# Editing a minibinder against 8-oxo-dGTP diphosphatase

The target is 8-oxo-dGTP diphosphatase from Actinopolymorpha.

Target sequence: MPDDQPRSPDVTRRRVCAVILRDAKVLMVRHVENTREYWTLPGGGVEDGETLEEAVLREVREETGLAGTVGGLLYLRRHRTPDGVPAAETCFLVKVDPAAVATTGFDPELAADAQVITAVAWHPLANLHADRQVGLAIPALRRLSR

Starting binder: MTILDVLRENSGQSVKPLDGDSDDNIVFYVPDSVLQDASRKLGGVTYSEFADFFFENIKEARDLIRSLQ

Modelled complex:
């Protein structure tokens, strides 16, 4: 019987992601893993000792080069990954300097062909209503524009 | 006073779970006005503290929000 196998559904992985808005567009990052390519919000896992705000700002900096501040909480999501692990995701509005230029993050510990984040781009919000993350954020974003 | 009390007081502004209600996929939209009200009433609640409270009490928060529908 494996001693290190997870046995409890209350072991929840904590993740964060960021909506960064400019001119009705959302900043997205491209992931390439093996043969899969997909665009997603900047984000990732929360490290030990970080607040959620610290984690999301770290991930934005690492993946897009942008410095930002947390400007709101857009959604809270609990779900199970396909492998059955419970996950708690917190999505923030992150404000950045409107003149700042996003740059694709680079992990210097990985070879160039092993980089997971391969691009950043501004995607029209209007094209993202069915996106698994951005679509969830839209109701809160509409409340902020009032 | 607790975050649940703040949600109760802001019931017309609270964000609802998505239709389709899988116990495995629960989403709450959180208007900034509710967080600001919680911070004012509870003494400086950060976004992290609010989120941690929700996830620690997600069943109760879900039940409260659904009861206000």
């Amino acid at each position: 019987m494996p001693d290190d196998q997870p046995r409890s559904p209350d072991v929840t992985r904590r993740r964060v992601c960021a909506v960064i808005l400019r001119d009705a567009k959302v900043l997205m990052v491209r992931h390439v893993e093996n043969t899969r390519e997909y665009w997603t919000l900047p984000g990732g896992g929360v490290e030990d000792g970080e607040t959620l705000e610290e984690a999301v700002l770290r991930e934005v900096r690492e993946e897009t080069g942008l410095a930002g501040t947390v400007g709101g909480l857009l959604y809270l999501r609990r779900h199970r990954t396909p492998d059955g692990v419970p996950a708690a995701e917190t999505c923030f509005l992150v404000k950045v300097d409107p003149a700042a230029v996003a740059t694709t993050g680079f992990d210097p510990e990985l070879a160039a062909d092993a980089q997971v984040i391969t691009a950043v781009a501004w995607h029209p919000l209007a094209n993202l209503h069915a996106d698994r993350q951005v679509g969830l954020a839209i109701p809160a974003l509409r409340r902020l524009s009032r | 006073m607790t975050i649940l009390d703040v949600l109760r007081e802001n019931s017309g502004q609270s964000v609802k779970p998505l239709d389709g209600d899988s116990d495995d996929n629960i989403v709450f939209y959180v208007p900034d006005s509710v967080l600001q009200d919680a911070s004012r009433k509870l003494g400086g609640v950060t976004y992290s503290e609010f989120a941690d409270f929700f996830f620690e009490n997600i069943k109760e928060a879900r039940d409260l929000i659904r009861s206000l529908q």

All structures and binding outcomes here come from computation rather than experiment.

## Step 1: p.Phe28Val/p.Phe54Lys

Binder Phe28 pairs backbones with target Leu76, and binder Phe54 rests against that leucine. Which binds more tightly, this variant or the incumbent, the best design so far?

Prediction: The incumbent, by far. The variant cannot be placed reliably. Losing both rings and introducing a charge probably spoils a hydrophobic contact.

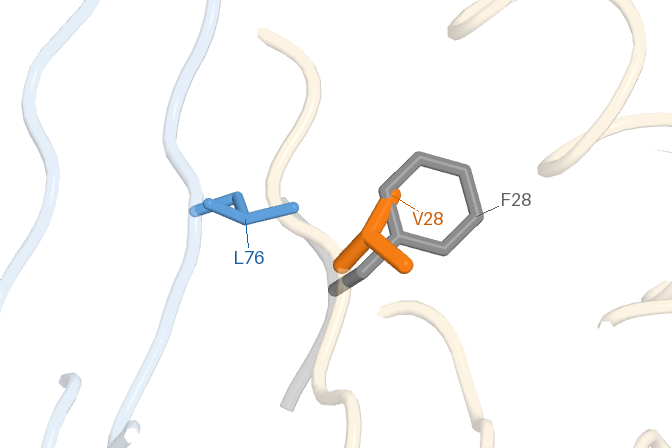
p.Phe28Val beside target Leu76, with the old side chain gray, the new one orange and target residues blue. In every panel, a dashed line is a polar contact in that particular model; the text follows the consensus of the predictions, so the two can differ.

## Step 2: p.Asp32Leu/p.Ala51Trp

Binder Asp32 grazes target Gly71, Gly72 and Leu144; binder Ala51 grazes target Leu52, Leu73, Leu76 and Thr90. Do these edits reduce affinity?

Prediction: Yes, sharply. No dependable complex emerges. Tryptophan may be too large for alanine's space, although neither edit is tested alone.

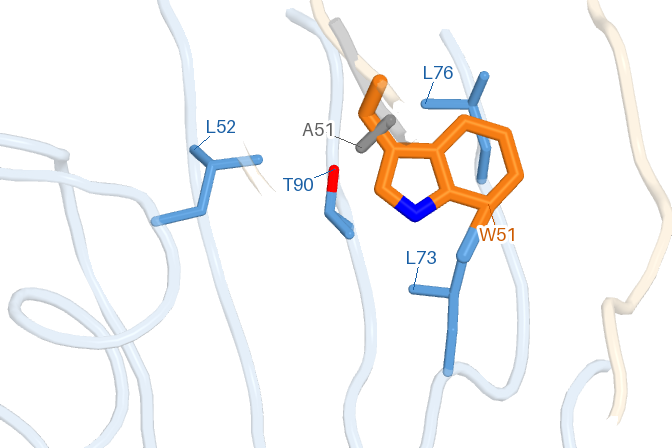
p.Ala51Trp with target Leu52, Leu73, Leu76 and Thr90.

## Step 3: p.Tyr29Leu/p.Asp52Glu

Binder Tyr29 lies against target Tyr75, Leu136 and Pro139, while binder Asp52 forms a salt bridge with target Arg14. Does the variant enhance binding?

Prediction: No, binding is essentially unaltered. Leu29 keeps target Tyr75 and Pro139, and Glu52 keeps the bridge. That apparently suffices, although binder Pro31 also slips off target Arg143.

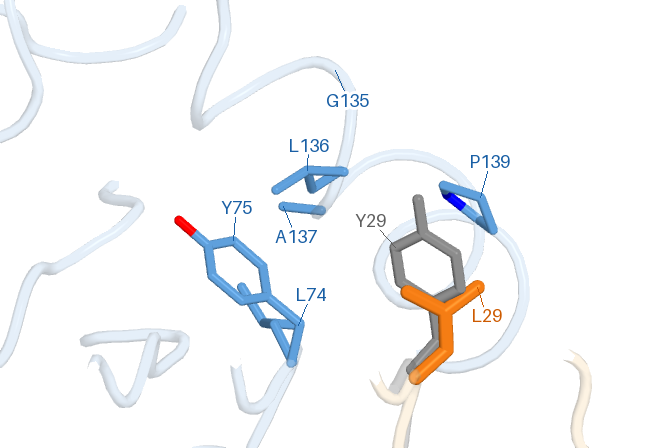
p.Tyr29Leu with target Tyr75, Leu136 and Pro139.

## Step 4: p.Val27Phe/p.Phe28Met

Binder Val27 touches target Arg77 and Leu136, and binder Phe28 pairs with target Leu76. Would you expect the hold to loosen?

Prediction: Yes, it loosens. Phe27 trades target Arg77 for Tyr75, Met28 loses the backbone bond, and binder Asp24 leaves target Arg80. New contacts elsewhere seemingly cannot offset the disturbed strand pairing.

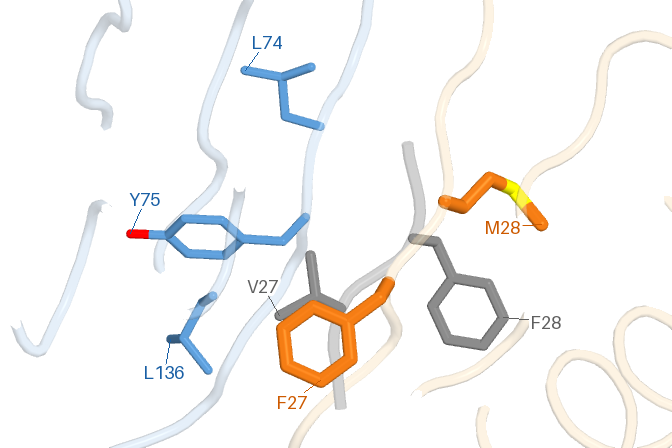
p.Val27Phe/p.Phe28Met near target Leu74, Tyr75 and Leu136, with the old binder laid onto the new pose.

## Step 5: p.Asp24Ser/p.Phe54His/p.Phe55Tyr

Binder Asp24 holds target Arg80 by backbone bonding, packing and a salt bridge. Binder Phe54 and Phe55 cover target Leu76, with Phe55 also reaching Arg77 and Ala88. Is complex formation favoured or disfavoured?

Prediction: Disfavoured. Ser24 keeps only the backbone bond. His54 still touches target Leu76, and Tyr55 adds hydrogen bonds to target Arg77, Glu89 and Thr90. The lost bridge or the more polar rings could be responsible.

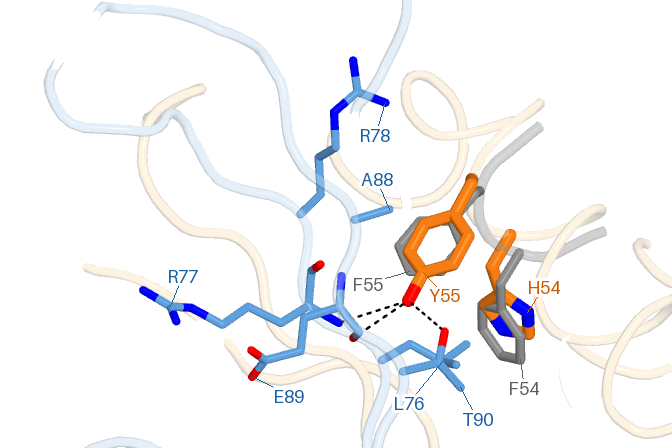
p.Phe54His/p.Phe55Tyr with target Leu76, Arg77, Ala88, Glu89 and Thr90.

## Step 6: p.Asn25Asp/p.Asp32Glu

Binder Asn25 brushes target Arg77, Arg78 and His79, and binder Asp32 has only glancing contacts. Which binds more tightly, variant or incumbent?

Prediction: The variant, which becomes the incumbent. Asp25 forms a salt bridge with target Arg77 and leans on His79, while Glu32 remains peripheral. A carboxylate facing this arginine-rich strand is the likelier contributor.

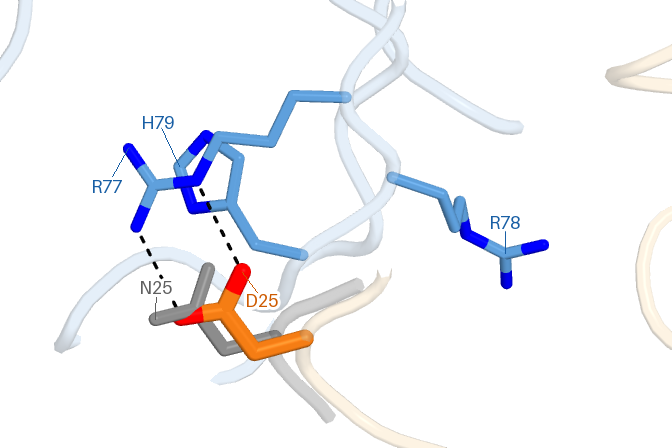
p.Asn25Asp with target Arg77, Arg78 and His79.

## Step 7: p.Tyr29Asp/p.Asp52Asn

Binder Tyr29 touches target Tyr75, Leu136 and Pro139 and hydrogen-bonds to the Leu136 backbone. Binder Asp52 bridges to target Arg14. Do the edits reduce affinity?

Prediction: No, it stays about the same, and the incumbent remains. Asp29 exchanges those contacts for a salt bridge with target Arg143, while Asn52 hydrogen-bonds to target Arg14. Gains and losses may cancel.

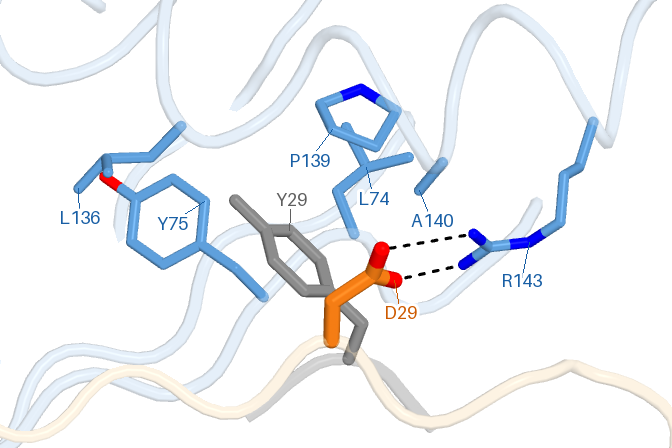
p.Tyr29Asp with target Tyr75, Leu136, Pro139 and Arg143.

## Step 8: p.Arg40Glu/p.Ser48Asp/p.Ala61Val

Binder Ser48 hydrogen-bonds to target Leu52 and Glu53; binder Arg40 and Ala61 make no lasting contact. Does the variant enhance binding?

Prediction: Yes, and the edits are carried forward. Asp48 gives up target Glu53, keeps Leu52 and adds packing against Thr51. Glu40 and Val61 stay off the interface. Added negative charge may suit the target's arginines, but the contacts offer no clear explanation.

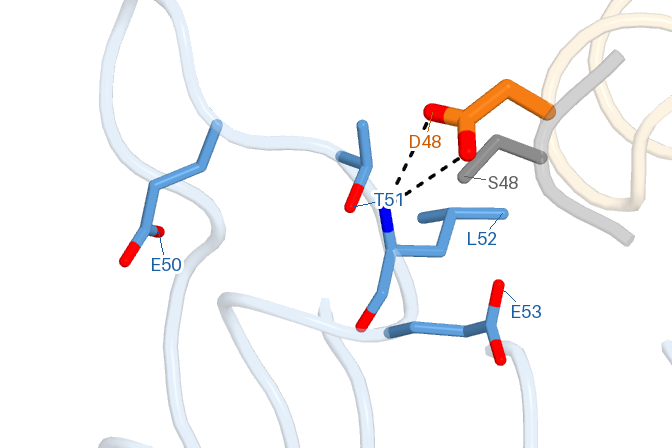
p.Ser48Asp with target Glu50, Thr51, Leu52 and Glu53.

## Step 9: p.Asp24Tyr/p.Phe55His

Binder Asp24 pairs backbones with target Arg80, and binder Phe55 sits against target Leu76, Arg77, Arg78 and Ala88. Would you expect a looser hold?

Prediction: Yes. Tyr24 adds packing against target Arg80, and His55 bonds to target Arg78, Glu89 and Thr90, but binder Tyr47 loses target Phe92. As in step 5, new hydrogen bonds may not repay burying a more polar ring.

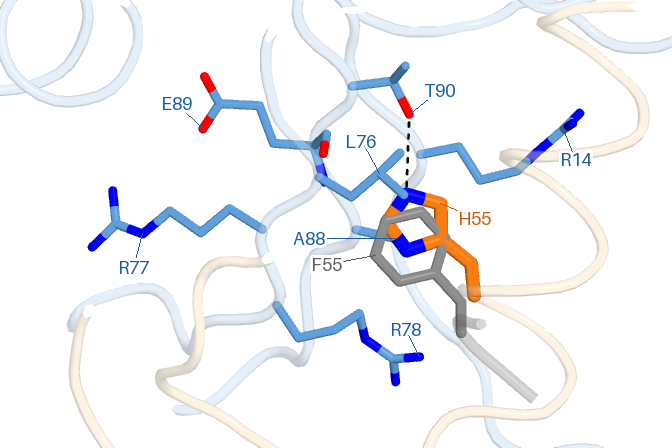
p.Phe55His with target Leu76, Arg78, Ala88, Glu89 and Thr90.

## Step 10: p.Asp24Glu/p.Pro31Leu/p.Ala51Leu

Binder Asp24 pairs with target Arg80, binder Pro31 skims target Arg143, and binder Ala51 skims target Leu52, Leu76 and Thr90. Is complex formation favoured or disfavoured?

Prediction: Strongly disfavoured, with no trustworthy binding arrangement. Crowding at position 51 would fit step 2, though losing proline's rigidity could also matter.

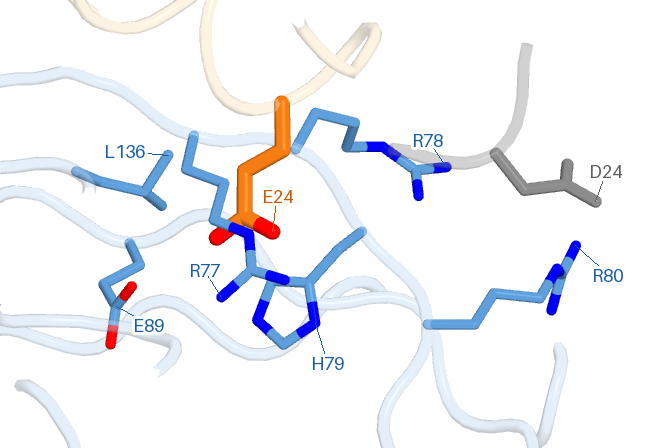
p.Asp24Glu near target Arg78, His79 and Arg80, with the variant laid onto the earlier pose.

## Step 11: p.Leu4Glu/p.Ile58Val

Binder Leu4 has no persistent target contact, and binder Ile58 rests on target Arg78. Which binds more tightly, variant or incumbent?

Prediction: The variant, which takes over. Val58 still meets target Arg78 and Glu4 stays off the interface, so contacts leave the gain unexplained.

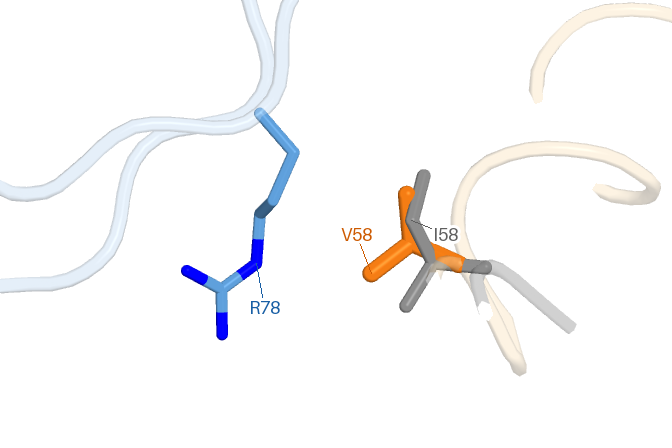
p.Ile58Val beside target Arg78.

## Step 12: p.Ile26Ala/p.Glu32Gln

Binder Ile26 pairs backbones with target Arg78; binder Glu32 grazes target Gly72, Leu73 and Leu144. Do the edits reduce affinity?

Prediction: Yes. Ala26 keeps the backbone bond, while Gln32 loses its light contacts. Alanine favours strands less than isoleucine does and may weaken the pairing, but the lost charge is another candidate.

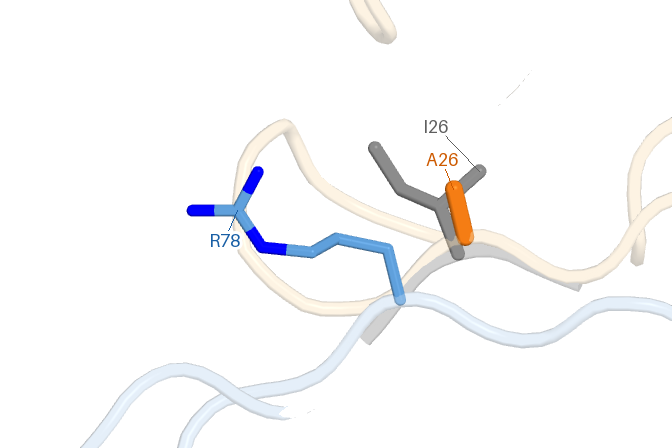
p.Ile26Ala beside target Arg78.

## Step 13: p.Val27Glu/p.Asp48Trp

Binder Val27 nestles against target Tyr75, Arg77 and Leu136, and binder Asp48 against target Thr51 and Leu52. Does the variant enhance binding?

Prediction: No, it greatly reduces binding, and the binder's placement becomes uncertain. A charge in a largely nonpolar site or a bulky ring in a snug one could each be the cause.

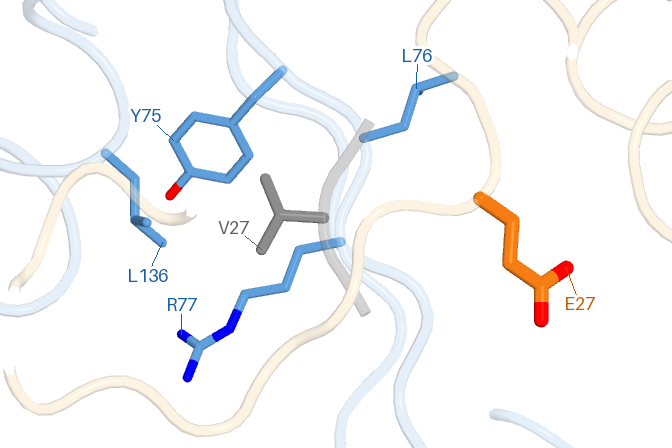
p.Val27Glu near target Tyr75, Arg77 and Leu136, with the variant laid onto the earlier pose.

## Step 14: p.Val27Tyr/p.Phe28Leu/p.Val58Glu

Binder Val27 touches target Tyr75, Arg77 and Leu136. Binder Phe28 both pairs with and lies against target Leu76, and binder Val58 meets target Arg78. Would you expect the hold to loosen?

Prediction: Yes, greatly. Glu58 gains a salt bridge with target Arg78, but the backbone bonds to target Leu76 and Arg80 disappear, as does binder Asp25's bridge. As in step 4, changing positions 27 and 28 appears to unsettle the strand.

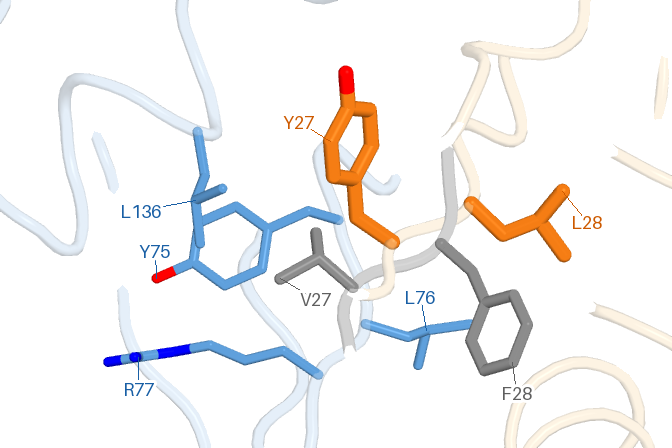
p.Val27Tyr/p.Phe28Leu with target Tyr75, Leu76, Arg77 and Leu136.

## Step 15: p.Pro17Asn/p.Val58Ile

Binder Pro17 makes no lasting target contact, and binder Val58 touches target Arg78. Is complex formation favoured or disfavoured?

Prediction: Favoured, giving a new incumbent. Restored Ile58 touches the same arginine, and Asn17 stays off the interface. Replacing proline may ease the binder's first strand, but the contacts do not account for the gain.

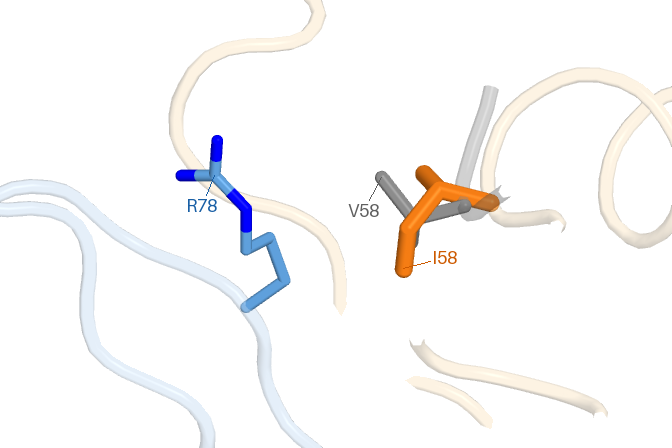
p.Val58Ile beside target Arg78.

## Step 16: p.Tyr29Glu/p.Phe55Gln

Binder Tyr29 contacts target Tyr75, Leu136 and Pro139, while binder Phe55 covers target Leu76, Arg77, Arg78 and Ala88. Which binds more tightly, variant or incumbent?

Prediction: The incumbent. Glu29 bridges to target Arg143. Gln55 forms hydrogen bonds but retains packing only against target Ala88. Since an acid at position 29 was tolerated in step 7, the missing phenyl ring is the likelier cause.

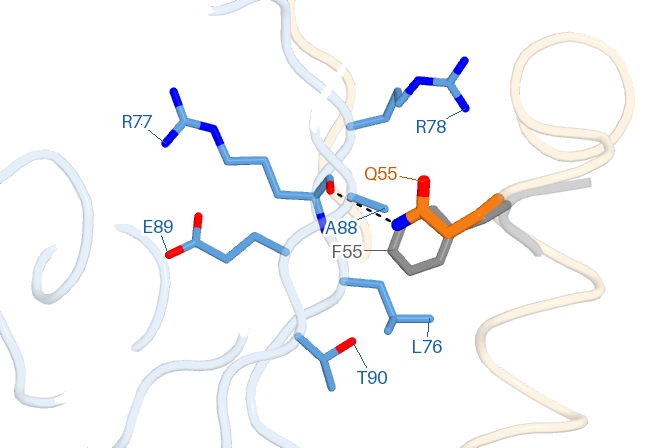
p.Phe55Gln with target Leu76, Arg77, Arg78 and Ala88.

## Step 17: p.Thr2Ser/p.Tyr47Arg

Binder Thr2 has no steady partner on the target; binder Tyr47 lies across target Glu53, Val70, Leu73 and Phe92. Do the edits reduce affinity?

Prediction: Yes. Ser2 stays off the interface. Arg47 bridges to target Glu53, and binder Asp52 regains target Arg14, but these ion pairs probably cannot replace the ring's hydrophobic packing.

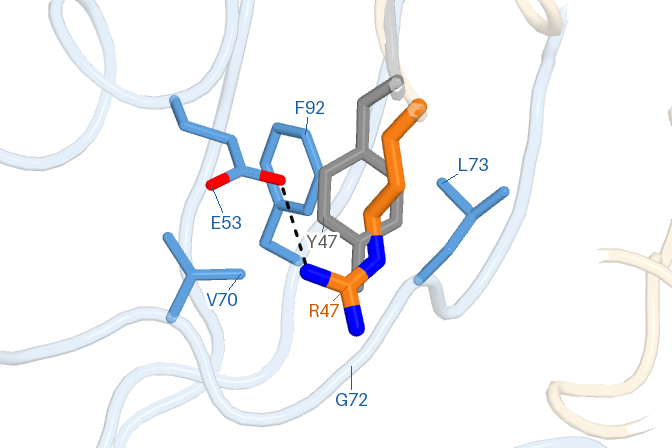
p.Tyr47Arg with target Glu53, Val70, Leu73 and Phe92.

## The resulting design

The overall best comes from step 15 and is predicted to bind far better than the start, with a confidently modelled interface. It carries p.Leu4Glu/p.Pro17Asn/p.Asn25Asp/p.Asp32Glu/p.Arg40Glu/p.Ser48Asp/p.Ala61Val.

Final binder: MTIEDVLRENSGQSVKNLDGDSDDDIVFYVPESVLQDASEKLGGVTYDEFADFFFENIKEVRDLIRSLQ

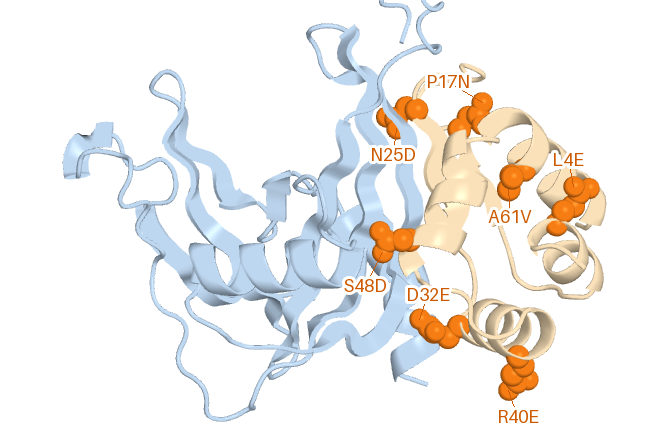
The final complex, with the target pale blue, the binder pale orange and side chains differing from the start as orange spheres.

## What the predictions favour

Because edits always came in groups, these preferences are inferred. The predictions favour a binder whose residues 24, 26 and 28 pair backbones with target Arg80, Arg78 and Leu76, supported by branched Ile26 and Val27 and aromatic Phe28. Binder Phe54 and Phe55 supply nonpolar cover for target Leu76, while binder Tyr47 covers target Val70, Leu73 and Phe92. Position 58 accepts valine or isoleucine against target Arg78.

Acids suit the edges: binder Asp25 faces target Arg77 and, in the final model, binder Asp48 reaches target Arg14. Binder positions 29 and 52 appear tolerant.

The predictions argue against enlarging binder Ala51, putting bulk or charge at position 27, and trading hydrophobic packing at positions 47, 54 and 55 for polar contacts.